The surface to be covered combines a helical patch bearing aromatic side chains, strands carrying arginines, and several glycine-containing loops. It belongs to a DUF4468 domain-containing protein from Sphingobacteriaceae, and the binder is a two-helix minibinder of 65 residues.

Target sequence: MKKLVLIIFIAFATSCSPPSAGTLGGWDIIVFPLKEEKMESYLKQFYHQYPQFQVPTEKKYIEDYWKDAGYSFLKGKFFYIENEPSRIYYVTYVDAGFGVQHPEYTRIALRAVYKSENDRWYIKDKFSIKEQDDISEVFKNEIILRLEQLTETKSYIQK

Starting binder: MTEEEIEQKMRNASRIFQDAVRSILEIDDKKDDVESKENLLVEATQFFSAAIEILQEILEEVRKQ

Predicted structure:
Amino acid sequence: MKKLVLIIFIAFATSCSPPSAGTLGGWDIIVFPLKEEKMESYLKQFYHQYPQFQVPTEKKYIEDYWKDAGYSFLKGKFFYIENEPSRIYYVTYVDAGFGVQHPEYTRIALRAVYKSENDRWYIKDKFSIKEQDDISEVFKNEIILRLEQLTETKSYIQK
Amino acid sequence: MTEEEIEQKMRNASRIFQDAVRSILEIDDKKDDVESKENLLVEATQFFSAAIEILQEILEEVRKQ
Repeated sequence: MKKLVLIIFIAFATSCSPPSAGTLGGWDIIVFPLKEEKMESYLKQFYHQYPQFQVPTEKKYIEDYWKDAGYSFLKGKFFYIENEPSRIYYVTYVDAGFGVQHPEYTRIALRAVYKSENDRWYIKDKFSIKEQDDISEVFKNEIILRLEQLTETKSYIQK
Repeated sequence: MTEEEIEQKMRNASRIFQDAVRSILEIDDKKDDVESKENLLVEATQFFSAAIEILQEILEEVRKQ
């Protein structure tokens, strides 16, 4: 008991900095006015219509990080962004909980971006401000707008 | 389980525990938005549960020794 409690206190005390407020990854939650079940169907259609966003077979192992790190409870999707250097965007559903009054809404959030040159996943705060803005712009223009077109809906940022 | 694997699991649990704390801290920024607060509470609960599961795996392994 005392040793375990001490280990927990040491882990908190030895953090490089105190935890700051934020969603996992640090990006905003985006809301679509449709059920998650329907969004799953549209995401299958998305990958069929836009195969360039599929993670190449030889790179699929990069997705395993999240399961191996203990995040298997997250319902994730991976989007390959072939720029130089290439990126992979990790996006998950955000669970609305059973008490939410509008079960017809899907919530998603960008959680992390994989940098091929470092072979590593990064959350928002690990990017420069310019990189953060570029990532947000790419996510909006390449993924979110296409999802809006496929679903014939408009998304919005959850406050 | 090796000693290195146990250490990695402890680091994973610590990271996930910090994610839970971050979600709780964000609740204060959502003042009058009940839906956003509920989303953050659900995520925090999931993070805490995942971290506890990892710690239970470590505890079971230590007990075998």

Every structure and binding effect here is computed, not measured. Each candidate is built on the best design so far, called the reference, and compared with it. Target residues are marked as such; all others belong to the binder.

The first candidate is E35D+F47R, both in helix 2. E35 forms a salt bridge with target R107, and F47 rests against target L24, Y71 and F73. Modelled in complex with the target, this variant seems a weaker binder and is dropped. It cannot be placed reliably. A charge among hydrophobic groups and a shortened acid are both plausible costs.

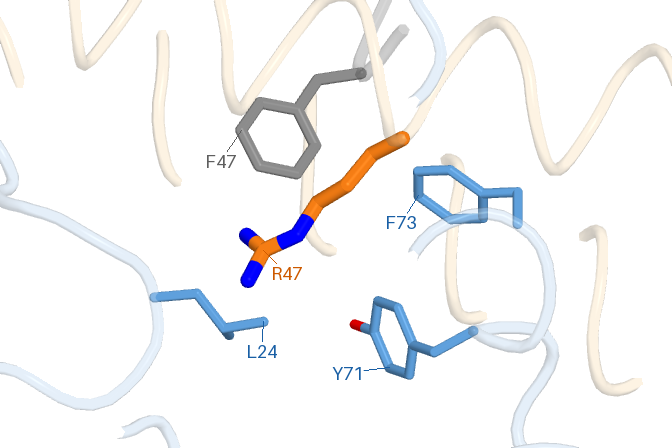
F47R beside target L24, Y71 and F73, with the old side chain gray, the new one orange and target residues blue. Throughout, dashed lines are the polar contacts of just the one model drawn; the description keeps to bonds found in a majority of the models.

S23F replaces a helix 1 serine that only grazes target G22. With it, the prediction is that the binder may well hold the target more avidly. F23 lies against target G25, probably because glycine leaves backbone exposed for a flat ring to cover. The binder also shifts: R15 hydrogen-bonds to the backbone of target A69 and I16 reaches target F73, while V21 and L25 leave target P19. This becomes the reference.

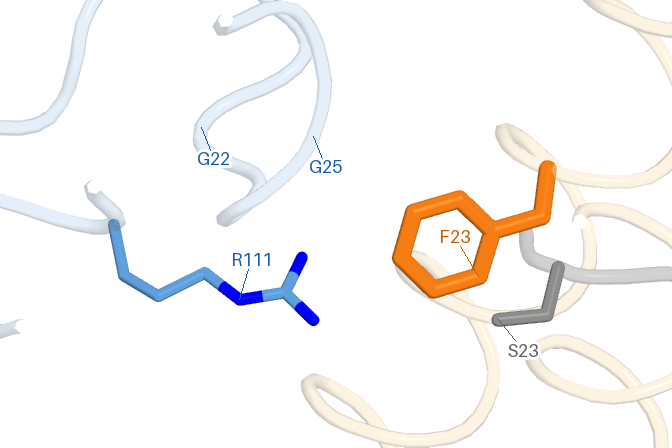
S23F with target G22, G25 and R111.

L59Q changes a helix 2 leucine that has no lasting target contact. Against the reference, predicted binding is about equivalent. The glutamine finds no steady partner either, which may explain the indifference despite some contact changes elsewhere. L59 stays.

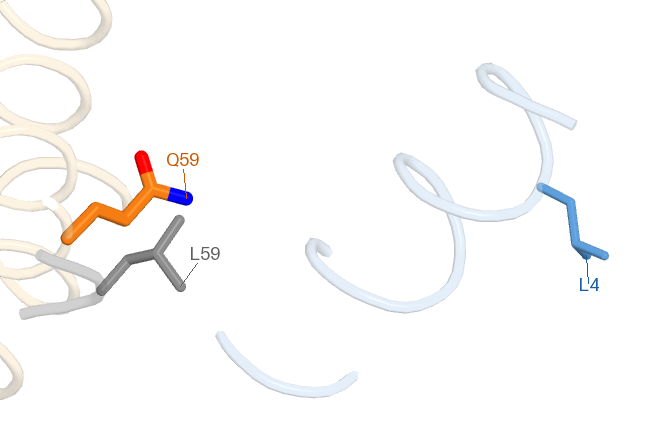
L59Q with target L4.

E43A+Q46F alters the middle of helix 2, where E43 touches target V94 and pairs with target R111, and Q46 leans on target F73. After these mutations, the binder is expected to bind far more loosely, so neither is kept. No dependable pose emerges. Alanine cannot pair with arginine, and phenylalanine may crowd its neighbours, but the two effects cannot be separated.

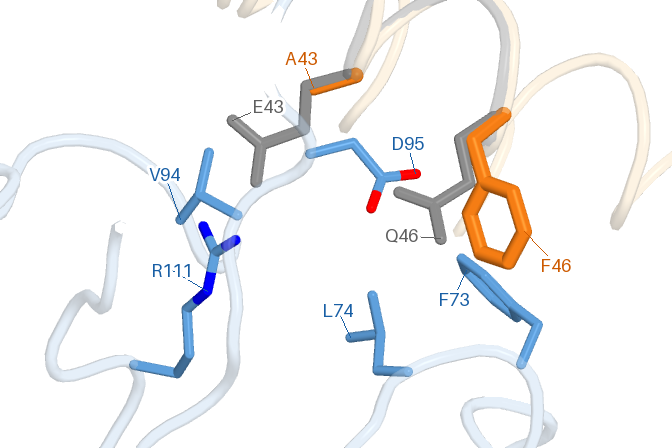
E43A+Q46F laid onto the reference pose, with target F73, L74, V94, D95 and R111.

I54H exchanges a helix 2 isoleucine that just brushes target G70. In the model, it makes for an essentially unchanged binder. The histidine contacts that glycine and hydrogen-bonds to its backbone, but perhaps this only repays the cost of taking polar groups out of water. I54 is retained.

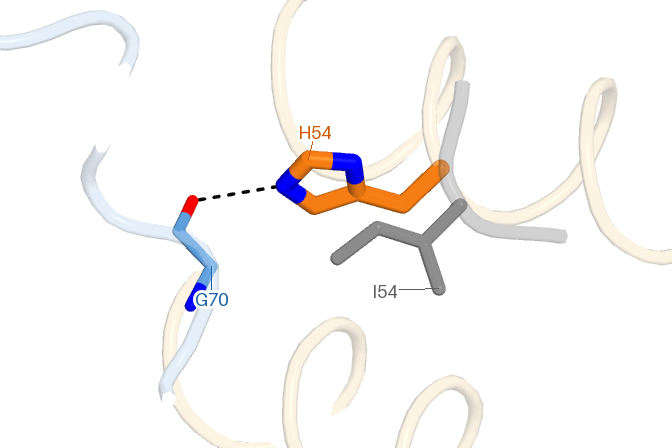
I54H with target G70.

I16M acts on helix 1, where the isoleucine nestles among target G70, Y71 and F73. The modelled variant appears to be a much weaker binder and is discarded. Its position on the target is uncertain. Since methionine is also hydrophobic, shape is the likely issue: a compact, branched side chain may fit where a long, flexible one does not.

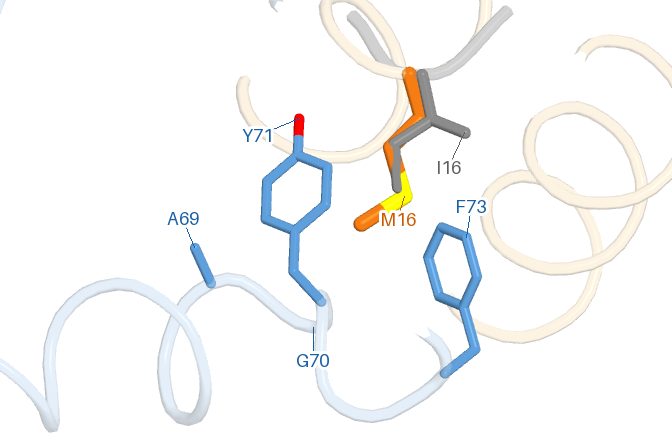
I16M with target A69, G70, Y71 and F73.

E43D+F47L shortens the acid paired with target R111 and removes the ring lying against target Y71, F73 and L74. So changed, the binder may well bind far less avidly, according to the prediction, and the reference stands. No trustworthy complex is found. Although both mutations look conservative, aspartate may lack the reach and leucine the broad aromatic face.

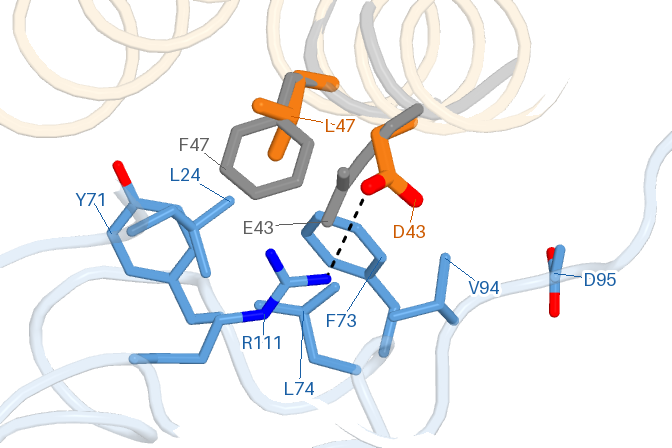
E43D+F47L with target L24, Y71, F73, L74 and R111.

F23S+E53K takes the ring off target G25 and reverses a helix 2 charge that has no steady partner. Compared with the reference, predicted binding is worse, and the pair is dropped. S23 only skims target G22, and the binder shifts, losing the R15 bond to target A69 and the I16 contact with target F73. This largely mirrors S23F, suggesting that position 23 is responsible.

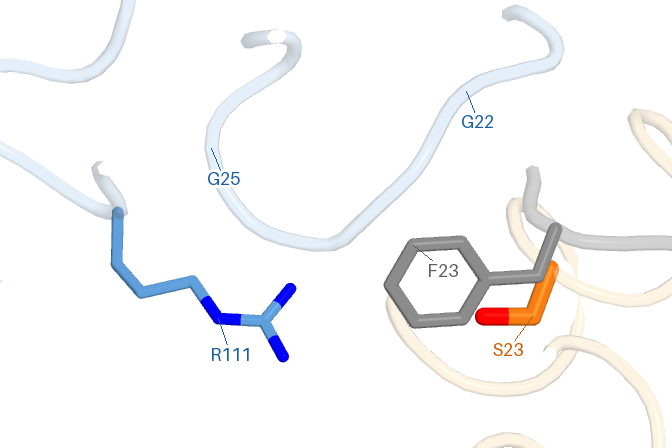
F23S with target G22, G25 and R111.

R15M replaces the helix 1 arginine that touches target Y71 and bonds to the backbone of target A69. After this mutation, the modelled binder likely binds more loosely. Methionine still meets the tyrosine, but its side chain cannot donate a hydrogen bond, so arginine's polar tip probably matters. R15 stays.

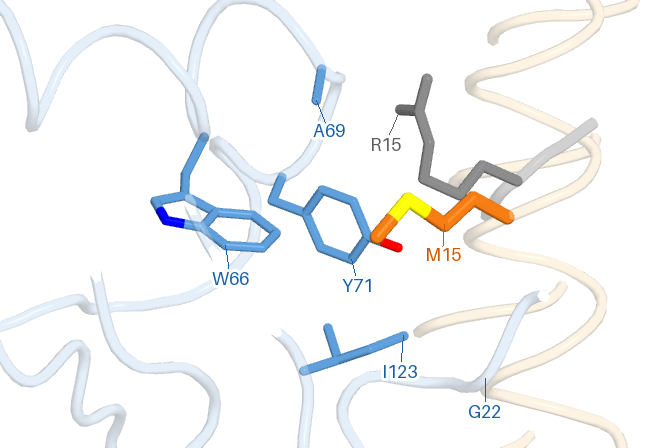
R15M with target G22, W66, A69, Y71 and I123.

E35F+N39E changes two polar residues early in helix 2. E35 pairs with target R107 and touches target Q158, to which N39 hydrogen-bonds. Together the mutations make for a much worse predicted binder and are set aside. Without a reliable pose, the cause is conjecture: phenylalanine forfeits the salt bridge, and glutamate lacks asparagine's hydrogen-bond donor.

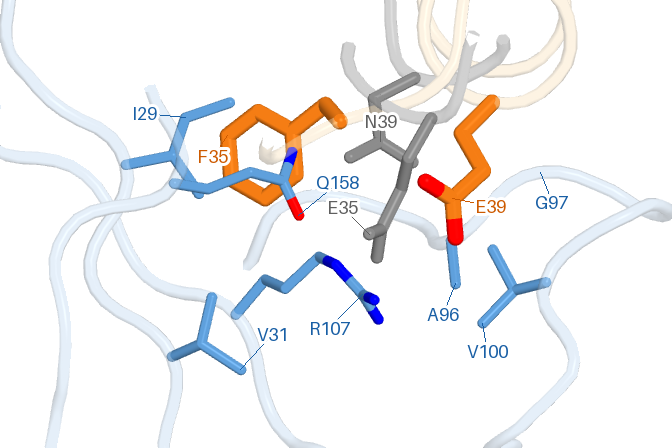
E35F+N39E laid onto the reference pose, with target residues including I29, A96, R107 and Q158.

F23L puts an aliphatic side chain in place of the ring on target G25. Modelled with the target, this variant is seemingly a weaker binder. Leucine holds no steady contact, and E35 loses its touch on target Q158. Hydrophobicity alone appears insufficient without the ring's reach or flatness, and F23 remains.

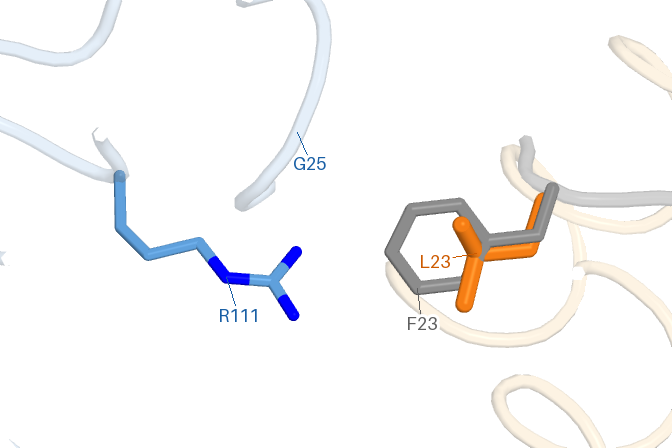
F23L with target G25 and R111.

Q18T+R22A+E43Q spans both helices. Q18 touches target S15, R22 bonds to target T23 and pairs with target D125, and E43 pairs with target R111. With all three, the computed binder may well grip more avidly. T18 has no stable contact, A22 still touches target T23, and Q43 stays against target V94 while hydrogen-bonding to target R111. The contacts do not explain the gain, and no single mutation can be credited, but both salt bridges seem dispensable here. All three enter the reference.

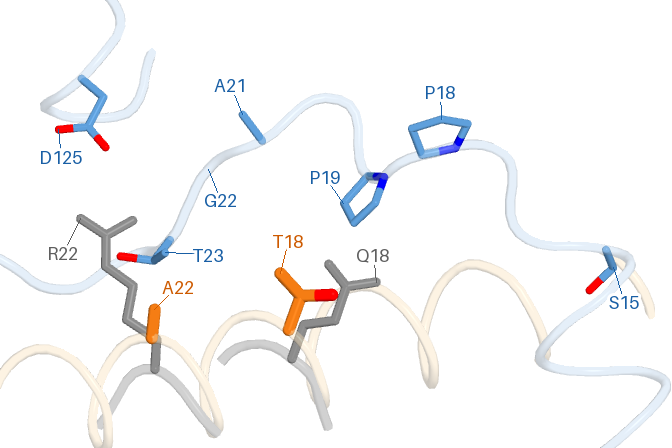
Q18T+R22A with target residues including S15, P19, T23 and D125.

E35S+R63F removes the salt bridge to target R107 and replaces an arginine, late in helix 2, that scarcely reaches target M1. Set against the reference, predicted binding is roughly equivalent, and neither is adopted. S35 hydrogen-bonds to target Q158 and F63 meets target K2, while D19 loses its bond to the backbone of target L24. Gains and losses may cancel.

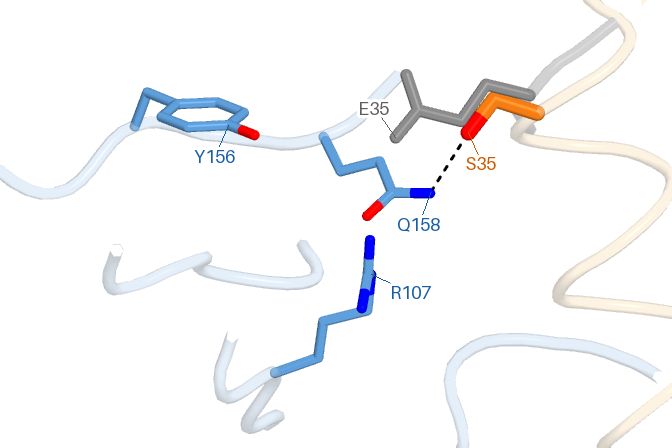
E35S with target R107, Y156 and Q158.

T45I+A50G alters helix 2, where T45 contacts target F98 and A50 contacts target F73. After these mutations, the binder likely binds tighter in the model. I45 now sits on target A96, and G50 hardly reaches target F73. The pose shifts, bringing V42 against target V94 and A96 and letting R15 hydrogen-bond to target Y71, though D19 loses contacts. Better nonpolar packing along the target loop may be the reason, with either mutation or both responsible. Both are carried forward.

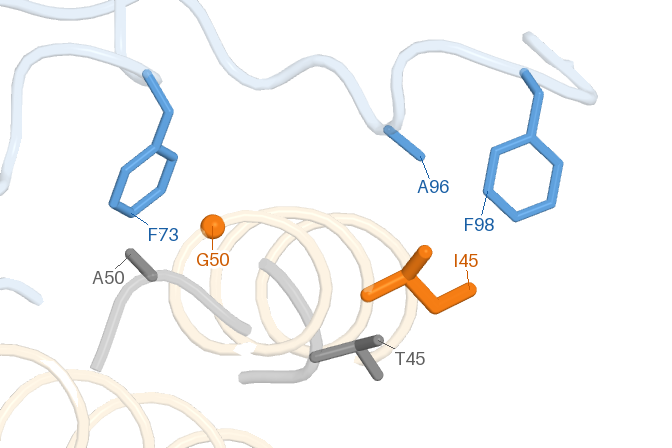
T45I+A50G with target F73, A96 and F98.

F23E+F47Y changes two rings, the first on target G25 and the second among target L24, Y71, F73 and L74. The pair is predicted to make for a worse binder and is not kept. E23 only grazes target A21, G22 and G25, while Y47 retains just target L24 and F73. An acid probably covers the loop poorly, and the added hydroxyl may suit the hydrophobic patch less well.

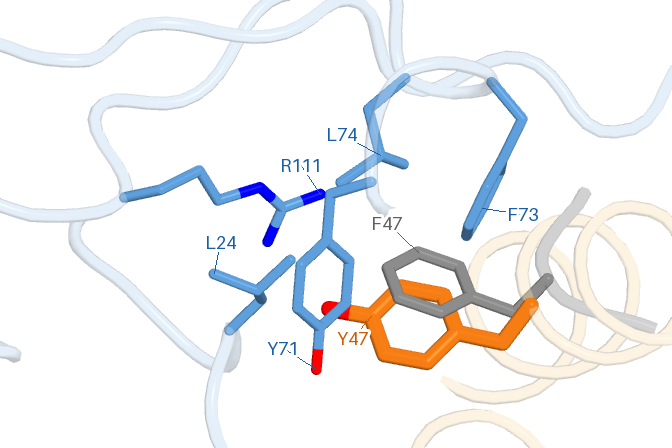
F47Y with target L24, Y71, F73, L74 and R111.

M10F+T18N+Q46I changes two helix 1 residues without steady contacts, plus a glutamine that touches target F73, L74 and D95 and bonds to the backbone of target Y93 and D95. The modelled variant looks a far weaker binder and is rejected. In a shifted pose, F10 meets target I8, N18 stays free, and I46 touches target F73, D95 and F98. Losing the glutamine's hydrogen bonds is a plausible cause, though it is not isolated.

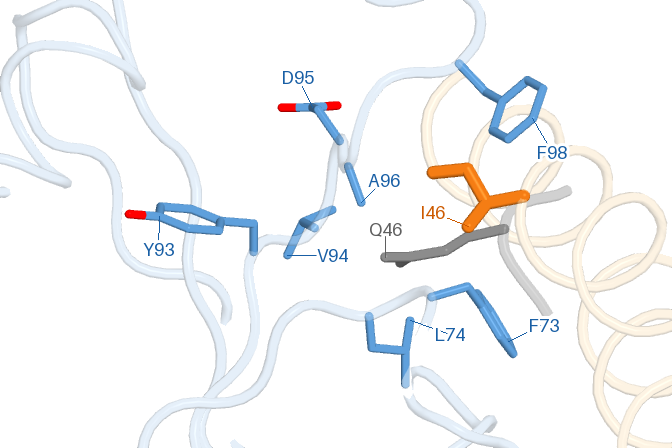
Q46I with target F73, L74, Y93, D95 and F98.

The best design overall carries Q18T+R22A+S23F+E43Q+T45I+A50G. Its interface is modelled with confidence, and it is predicted to bind far better than the start.

Final binder: MTEEEIEQKMRNASRIFTDAVAFILEIDDKKDDVESKENLLVQAIQFFSGAIEILQEILEEVRKQ

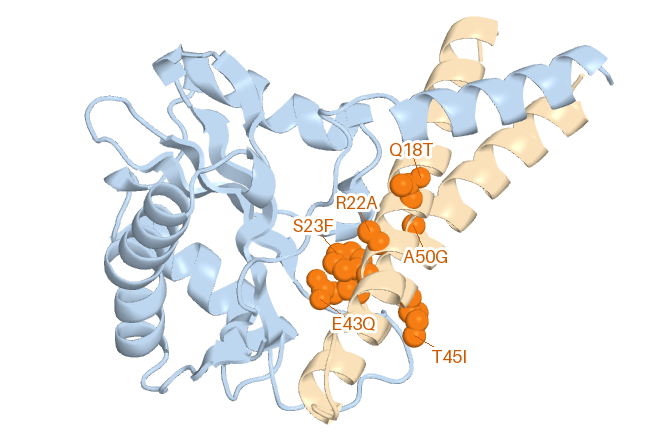
The whole final complex, with the target pale blue, the binder pale orange and side chains that differ from the start as orange spheres.

On helix 1, the predictions favor arginine at 15 to bond with the backbone of target A69, isoleucine at 16 against target Y71 and F73, and phenylalanine at 23 over target G25. Single mutations support each choice, and argue against methionine at 15 or 16 and leucine or serine at 23.

On helix 2, the evidence for the main contacts comes from combined mutations and is less certain. The predictions favor phenylalanine at 47 in the aromatic patch, and amides that hydrogen-bond: N39 to target Q158, Q43 to target R111, and Q46 to the backbone of target Y93 and D95. Isoleucine at 45, against target A96, is favored together with glycine at 50. The designs to avoid, as modelled, are those that replace F47, shorten residue 43, make residue 46 hydrophobic, or combine a ring at 35 with an acid at 39.